Engineer: The target is Replication factor-A protein 1 N-terminal domain-containing protein, from Cotesia: MDPILSWRAMEQITEQGLKVEKPNLQFLGFKKVMCADKERYRVFLNDGITGNSFAMLAPELNHLITNNILTMYSIIQINRYGLSEAKKGDEIINVMVILDLKIQRPGREVPGEINFASE

The starting minibinder is: MKYTKEEIKEILKNSPRLVFILGYEKQDDGKYFYDIDNGKTYTIDELAERLKKQPVIFAFFVRQYKQ

Analyst: None of these binders has been made or tested, so every structure and binding effect is a prediction.

Engineer: What does Val62→Ala do in the binder's fourth helix?

Analyst: Predicted affinity rises, and this mutant becomes the parent sequence. Neither valine nor alanine touches the target steadily, and binder Gly23 and Tyr24 lose their contacts with target Lys31. The contacts don't explain the gain.

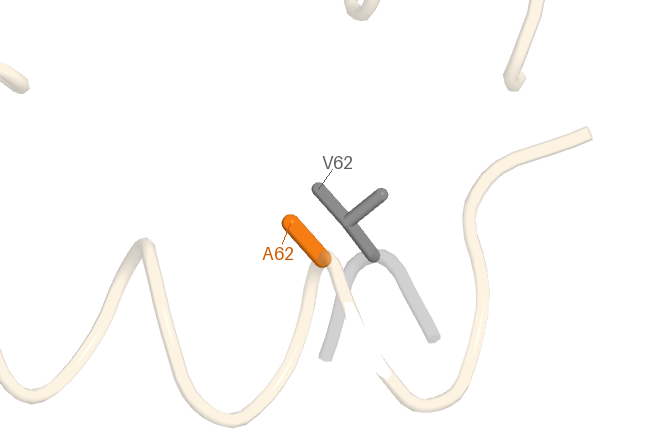
Val62→Ala, with the old side chain gray and the new one orange; target residues, blue in close-ups, are too distant to appear. Each close-up shows one of several predicted models, with close polar atoms joined by dashes; the discussion ignores those that don't recur across predictions.

Engineer: And Asp37→Ser + Phe60→Gly?

Analyst: That scores far below the parent. Binder Asp37, in a loop, forms salt bridges with target Lys31 and Arg42, while Phe60, in the fourth helix, rests against target Leu28, Asn46 and Thr50. With the charge and the ring both gone, no reliable complex emerges, and either loss could be responsible.

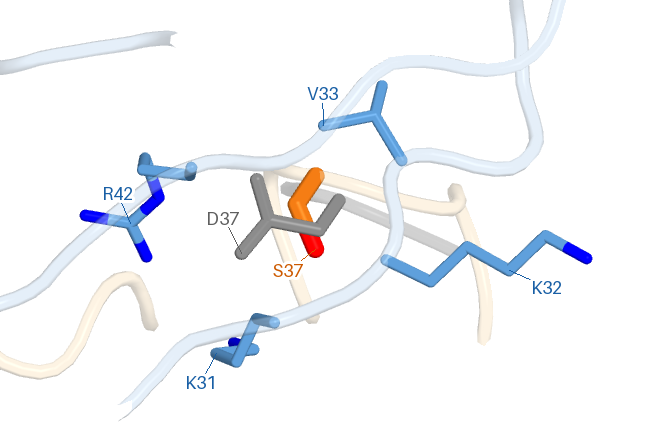
Asp37→Ser beside target Lys31, Val33 and Arg42.

Engineer: How does Leu22→Met + Ile57→Lys fare?

Analyst: Predicted affinity falls sharply, and the binder's placement is uncertain. In the parent, second-helix Leu22 makes a backbone hydrogen bond to target Lys31, and fourth-helix Ile57 sits against target Gly29 and Phe44. A charge probably suits that nonpolar patch poorly, but the methionine may contribute too.

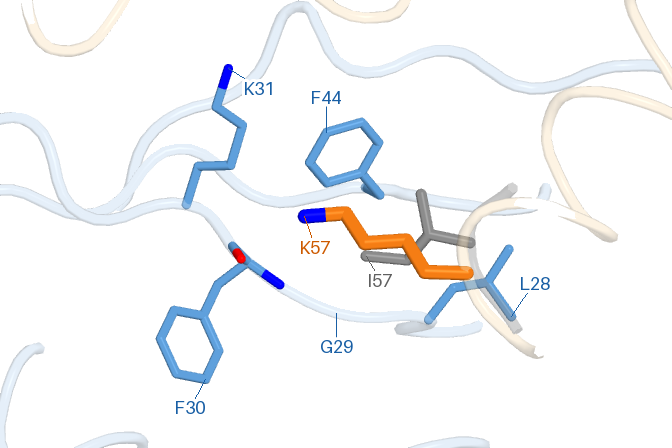
Ile57→Lys near target Leu28, Gly29 and Phe44.

Engineer: What about Asp35→Gln, in the binder's second strand?

Analyst: It is predicted to impair binding severely. Asp35 makes a salt bridge with target Lys31, which neutral glutamine cannot replace. The mutant has no dependable binding position, suggesting that this charge helps anchor the binder.

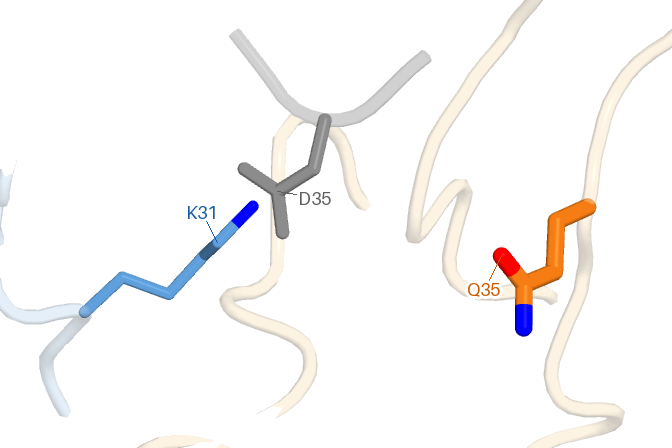
Asp35→Gln next to target Lys31.

Engineer: And Asp37→Trp + Ile57→Ala?

Analyst: By the score it is far inferior, with no trustworthy arrangement on the target. Tryptophan puts a bulky neutral ring where an acid met target Lys31 and Arg42, and alanine offers less surface to target Phe44. Their effects can't be separated here.

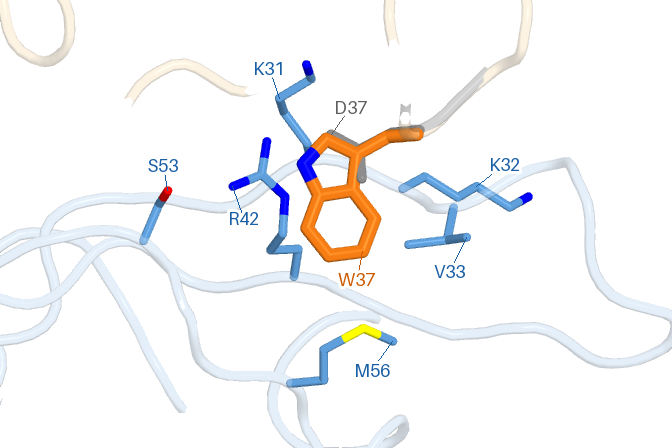
Asp37→Trp near target Lys31, Val33 and Arg42.

Engineer: What happens with Phe61→Ser, in the fourth helix?

Analyst: Predicted affinity drops steeply. The phenyl ring lies against target Leu28, Phe44, Gly51 and Asn52, whereas serine makes no lasting contact. Binder Ile57 now reaches target Leu28, but Asp37 and Tyr65 lose hydrogen bonds to the target's backbone. This hydrophobic spot seems to need filling.

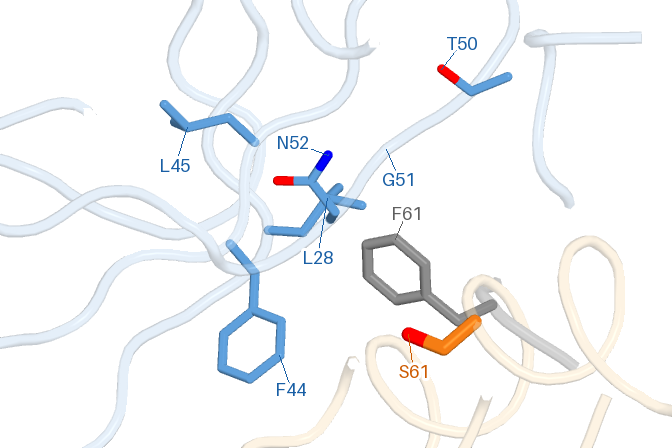
Phe61→Ser among target Leu28, Phe44, Gly51 and Asn52.

Engineer: And Ile21→Leu + Phe61→Tyr?

Analyst: It scores below the parent. In the second helix, leucine keeps isoleucine's contacts with target Asn52 and Phe54, but its backbone hydrogen bond moves from target Ser53 to Arg42. Tyr61 retains only target Phe44. The binder shifts, and Asp37 loses its salt bridge to target Arg42. The added hydroxyl may fit poorly, though leucine could also cause the shift.

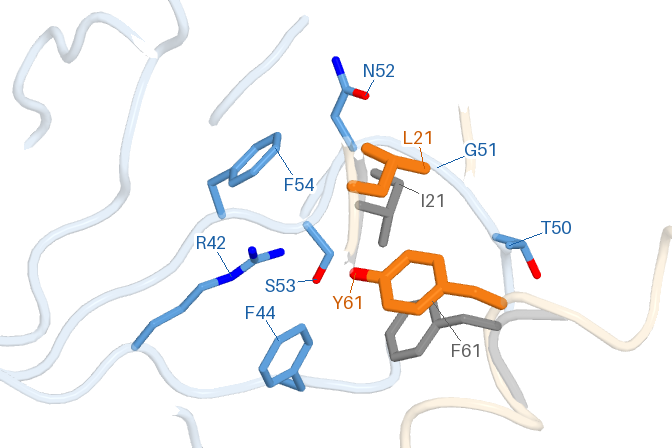
Ile21→Leu + Phe61→Tyr with target Arg42, Phe44, Asn52 and Phe54.

Engineer: Where does Leu22→Lys + Phe60→Gln land?

Analyst: Far below the parent by the score, with no well-defined complex. Both changes make a hydrophobic side chain polar. Glutamine may cover target Leu28 less well than the ring, and lysine adds positive charge near target Lys31. Neither can be singled out.

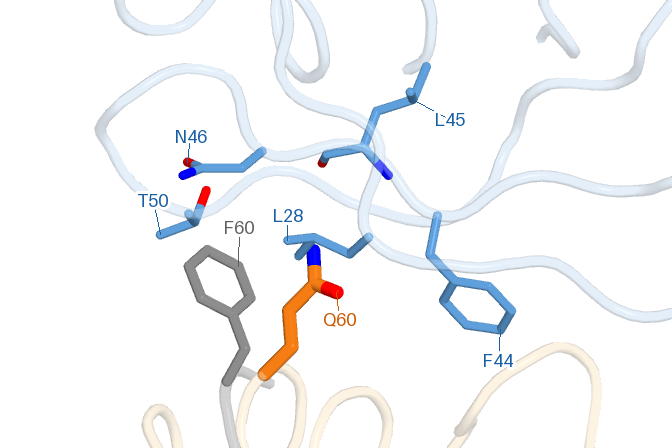
Phe60→Gln near target Leu28, Asn46 and Thr50.

Engineer: What of Lys2→His + Asp37→Met?

Analyst: The pair is predicted to weaken binding greatly, and the docking is unreliable. Binder Lys2, in the N-terminal loop, has no steady target contact to lose. Methionine cannot form salt bridges with target Lys31 and Arg42, making it the likelier cause, though it isn't isolated.

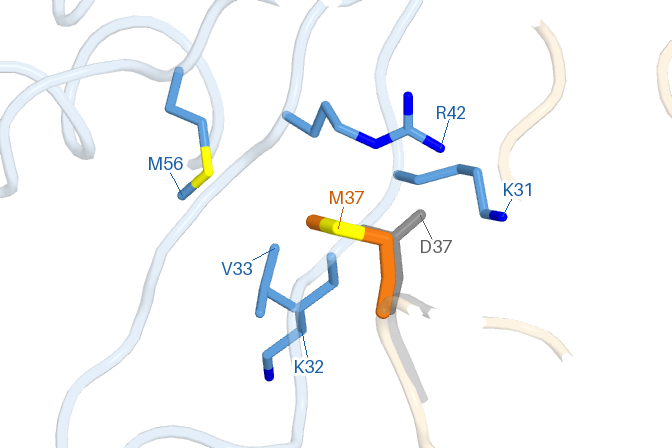
Asp37→Met beside target Lys31 and Arg42.

Engineer: And Leu22→Ile by itself?

Analyst: Predicted affinity falls a long way, leaving no credible placement. Leu22's hydrogen bond to target Lys31 uses its backbone, which isoleucine shares, so the contacts don't explain this. Perhaps leucine's exact shape supports the end of the second helix, which would also fit the mutants carrying methionine or lysine there.

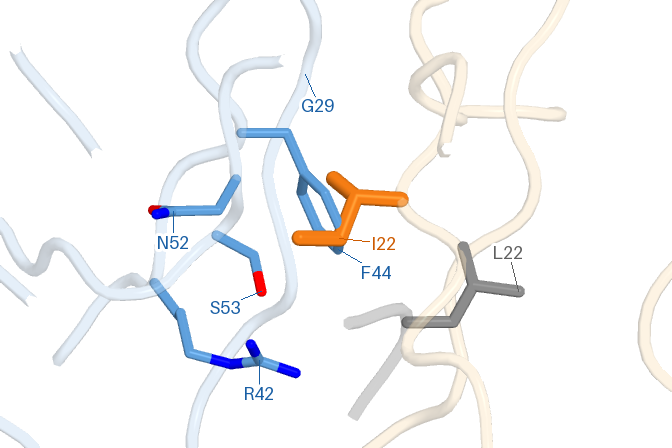
Leu22→Ile near target Arg42, Phe44 and Asn52.

Engineer: What does Asp37→Glu do?

Analyst: It is inferior by the score. Glutamate touches target Lys31 and hydrogen-bonds to the backbone of Lys32, but the salt bridges at this position vanish and the binder shifts. New contacts from binder Phe20, Gly23 and Ile36 don't compensate. Apparently side-chain length matters as well as charge.

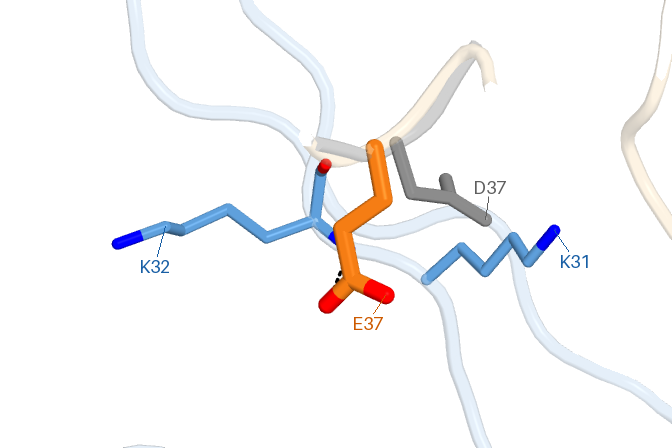
Asp37→Glu with target Lys31 and Lys32.

Engineer: And Ile36→Ala, in the same loop?

Analyst: It scores far below the parent, and its position on the target is unresolved. Ile36 only grazes target Arg42 and Lys88, which hardly accounts for that. Its bulk may instead brace the loop between binder Asp35 and Asp37.

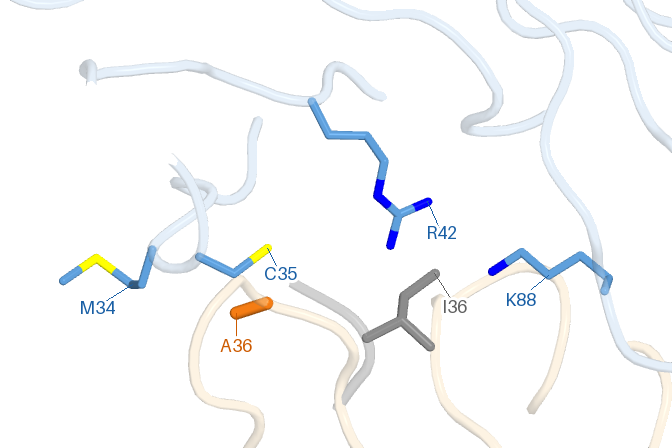
Ile36→Ala near target Met34, Arg42 and Lys88.

Engineer: How about Asp37→Trp + Tyr65→Asn?

Analyst: Predicted affinity is much lower. Tryptophan trades the salt bridges for packing against target Arg42, Phe54, Met56 and Val95. In the fourth helix, Asn65 loses tyrosine's contact with target Thr50 and its hydrogen bond to the Gly51 backbone. The binder moves, also breaking Asp35's salt bridge to target Lys31. Either change may drive this.

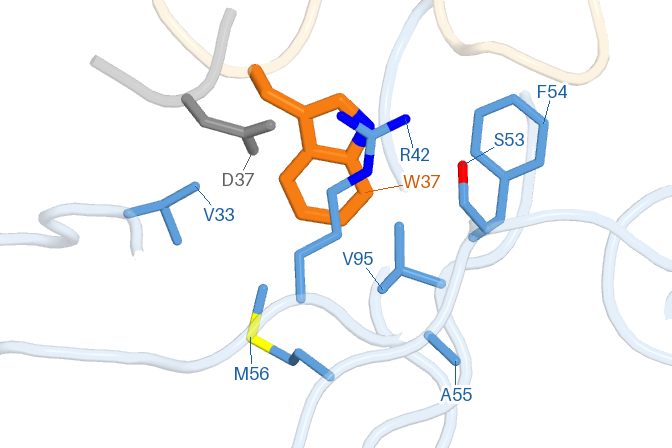
Asp37→Trp against target Arg42, Phe54, Met56 and Val95.

Engineer: What does Asp37→Ser do alone?

Analyst: It is predicted to impair binding heavily. Serine still touches target Lys31, but the salt bridges, the packing against target Val33 and the backbone hydrogen bond to target Met34 disappear. Since this change is so costly alone, its earlier pairing with Phe60→Gly says little about Phe60.

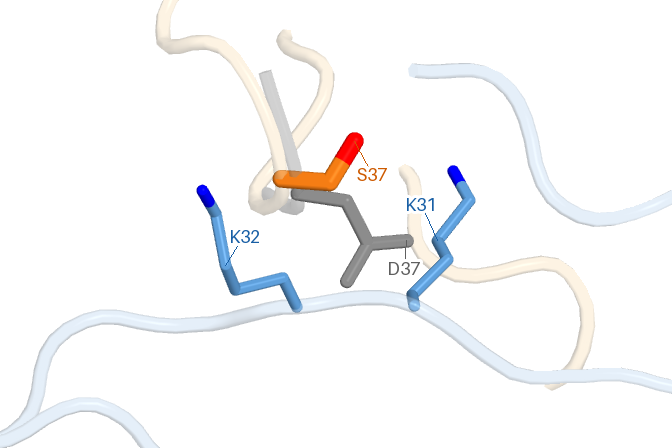
Asp37→Ser with target Lys31 and Lys32.

Engineer: And Ile21→Val?

Analyst: Predicted affinity is about unchanged, so the parent sequence stays. Valine keeps the backbone hydrogen bond to target Ser53 but no longer reaches Asn52 or Phe54, while binder Ile57 gains contact with target Leu28. Isoleucine's extra reach seems dispensable.

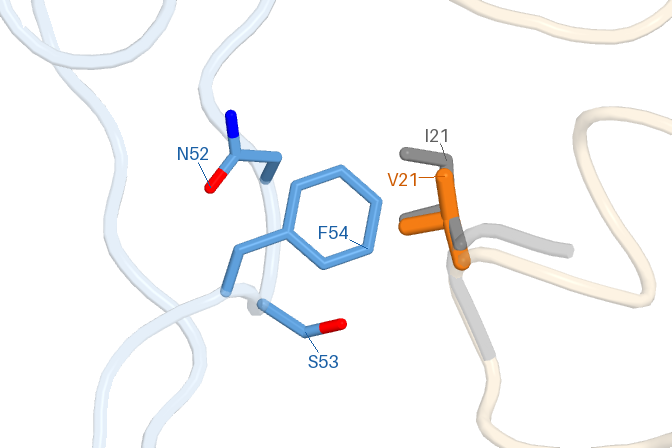
Ile21→Val beside target Asn52, Ser53 and Phe54.

Engineer: What comes of Phe20→His + Ile57→Ala?

Analyst: The mutant scores well below the parent, a large loss. In the second helix, histidine keeps phenylalanine's contact with target Lys88 but loses target Phe54. Ala57 gives up target Gly29 and Phe44 and merely brushes Leu28. Reduced hydrophobic packing is a plausible cause, at either position or both.

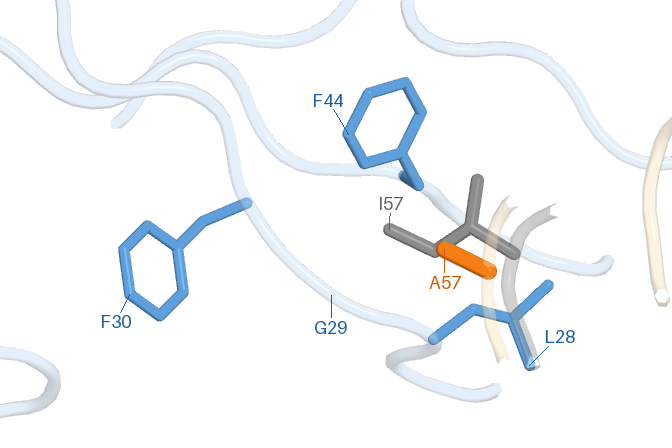
Ile57→Ala near target Leu28, Gly29 and Phe44.

Engineer: And Arg17→Asn + Asp37→Glu?

Analyst: It is far inferior by the score, without a convincing bound arrangement. Glutamate alone costs less, so replacing second-helix Arg17 appears to add harm. That arginine only skims target Glu15 in the parent, but its charge may still help orient the binder.

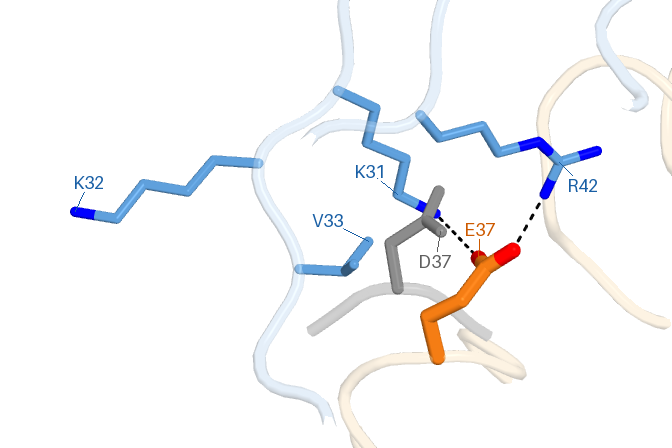
Asp37→Glu near target Lys31, Val33 and Arg42.

Engineer: What does Ile8→Met + Pro55→Ala do?

Analyst: It is predicted to improve binding and becomes the parent sequence. Neither position, in the first and fourth helices respectively, contacts the target steadily before or after. Elsewhere, binder Tyr24 regains target Lys31 and Ile57 reaches target Leu28. The binder may settle differently, but neither change can take the credit alone.

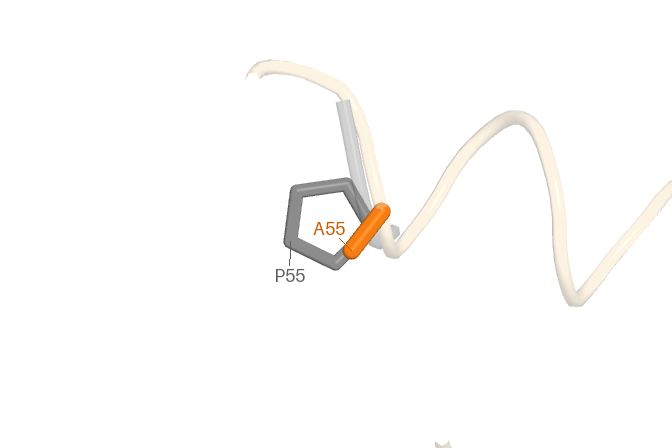
Pro55→Ala, with no target residue close enough to be drawn.

Engineer: Which design is best overall?

Analyst: That mutant, which carries Ile8→Met + Pro55→Ala + Val62→Ala. It scores far above the starting design, and its predicted interface is confident. Its sequence is: MKYTKEEMKEILKNSPRLVFILGYEKQDDGKYFYDIDNGKTYTIDELAERLKKQAVIFAFFARQYKQ

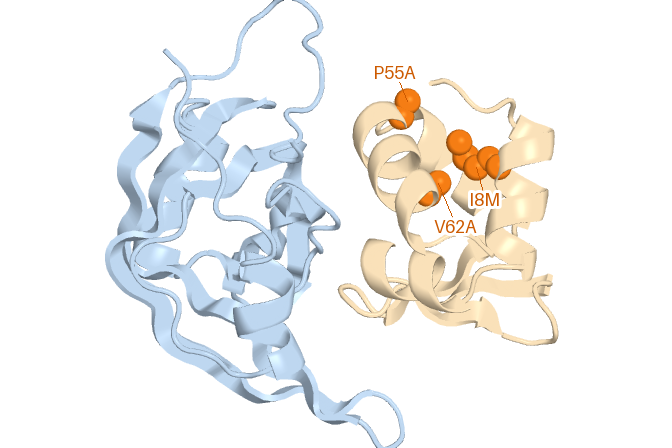
The final complex, with the target pale blue, the binder pale orange and the side chains changed from the start as orange spheres.

Engineer: So what does this target want from a binder?

Analyst: The predictions favor short acidic side chains facing its basic patch: binder Asp35 pairs with target Lys31, and Asp37 with Lys31 and Arg42. Every replacement tried at those positions scores lower, even glutamate at 37. Alongside them, binder Asn38 hydrogen-bonds to the target's backbone.

They also favor large hydrophobic side chains over target Leu28 and Phe44. The evidence is clearest for binder Phe61, since Ile57 and Phe60 change only in pairs. The same caution applies to binder Phe20 against target Phe54, Arg17's salt bridge to target Glu15, and Tyr65's hydrogen bond to target Gly51. Position 21 accepts isoleucine or valine.

The models argue against neutralizing the aspartates, making the hydrophobic face smaller or more polar, and replacing binder Leu22 or Ile36, whose few contacts understate their apparent importance. The predicted gains all come from positions without steady target contact, with the main interface side chains kept in place.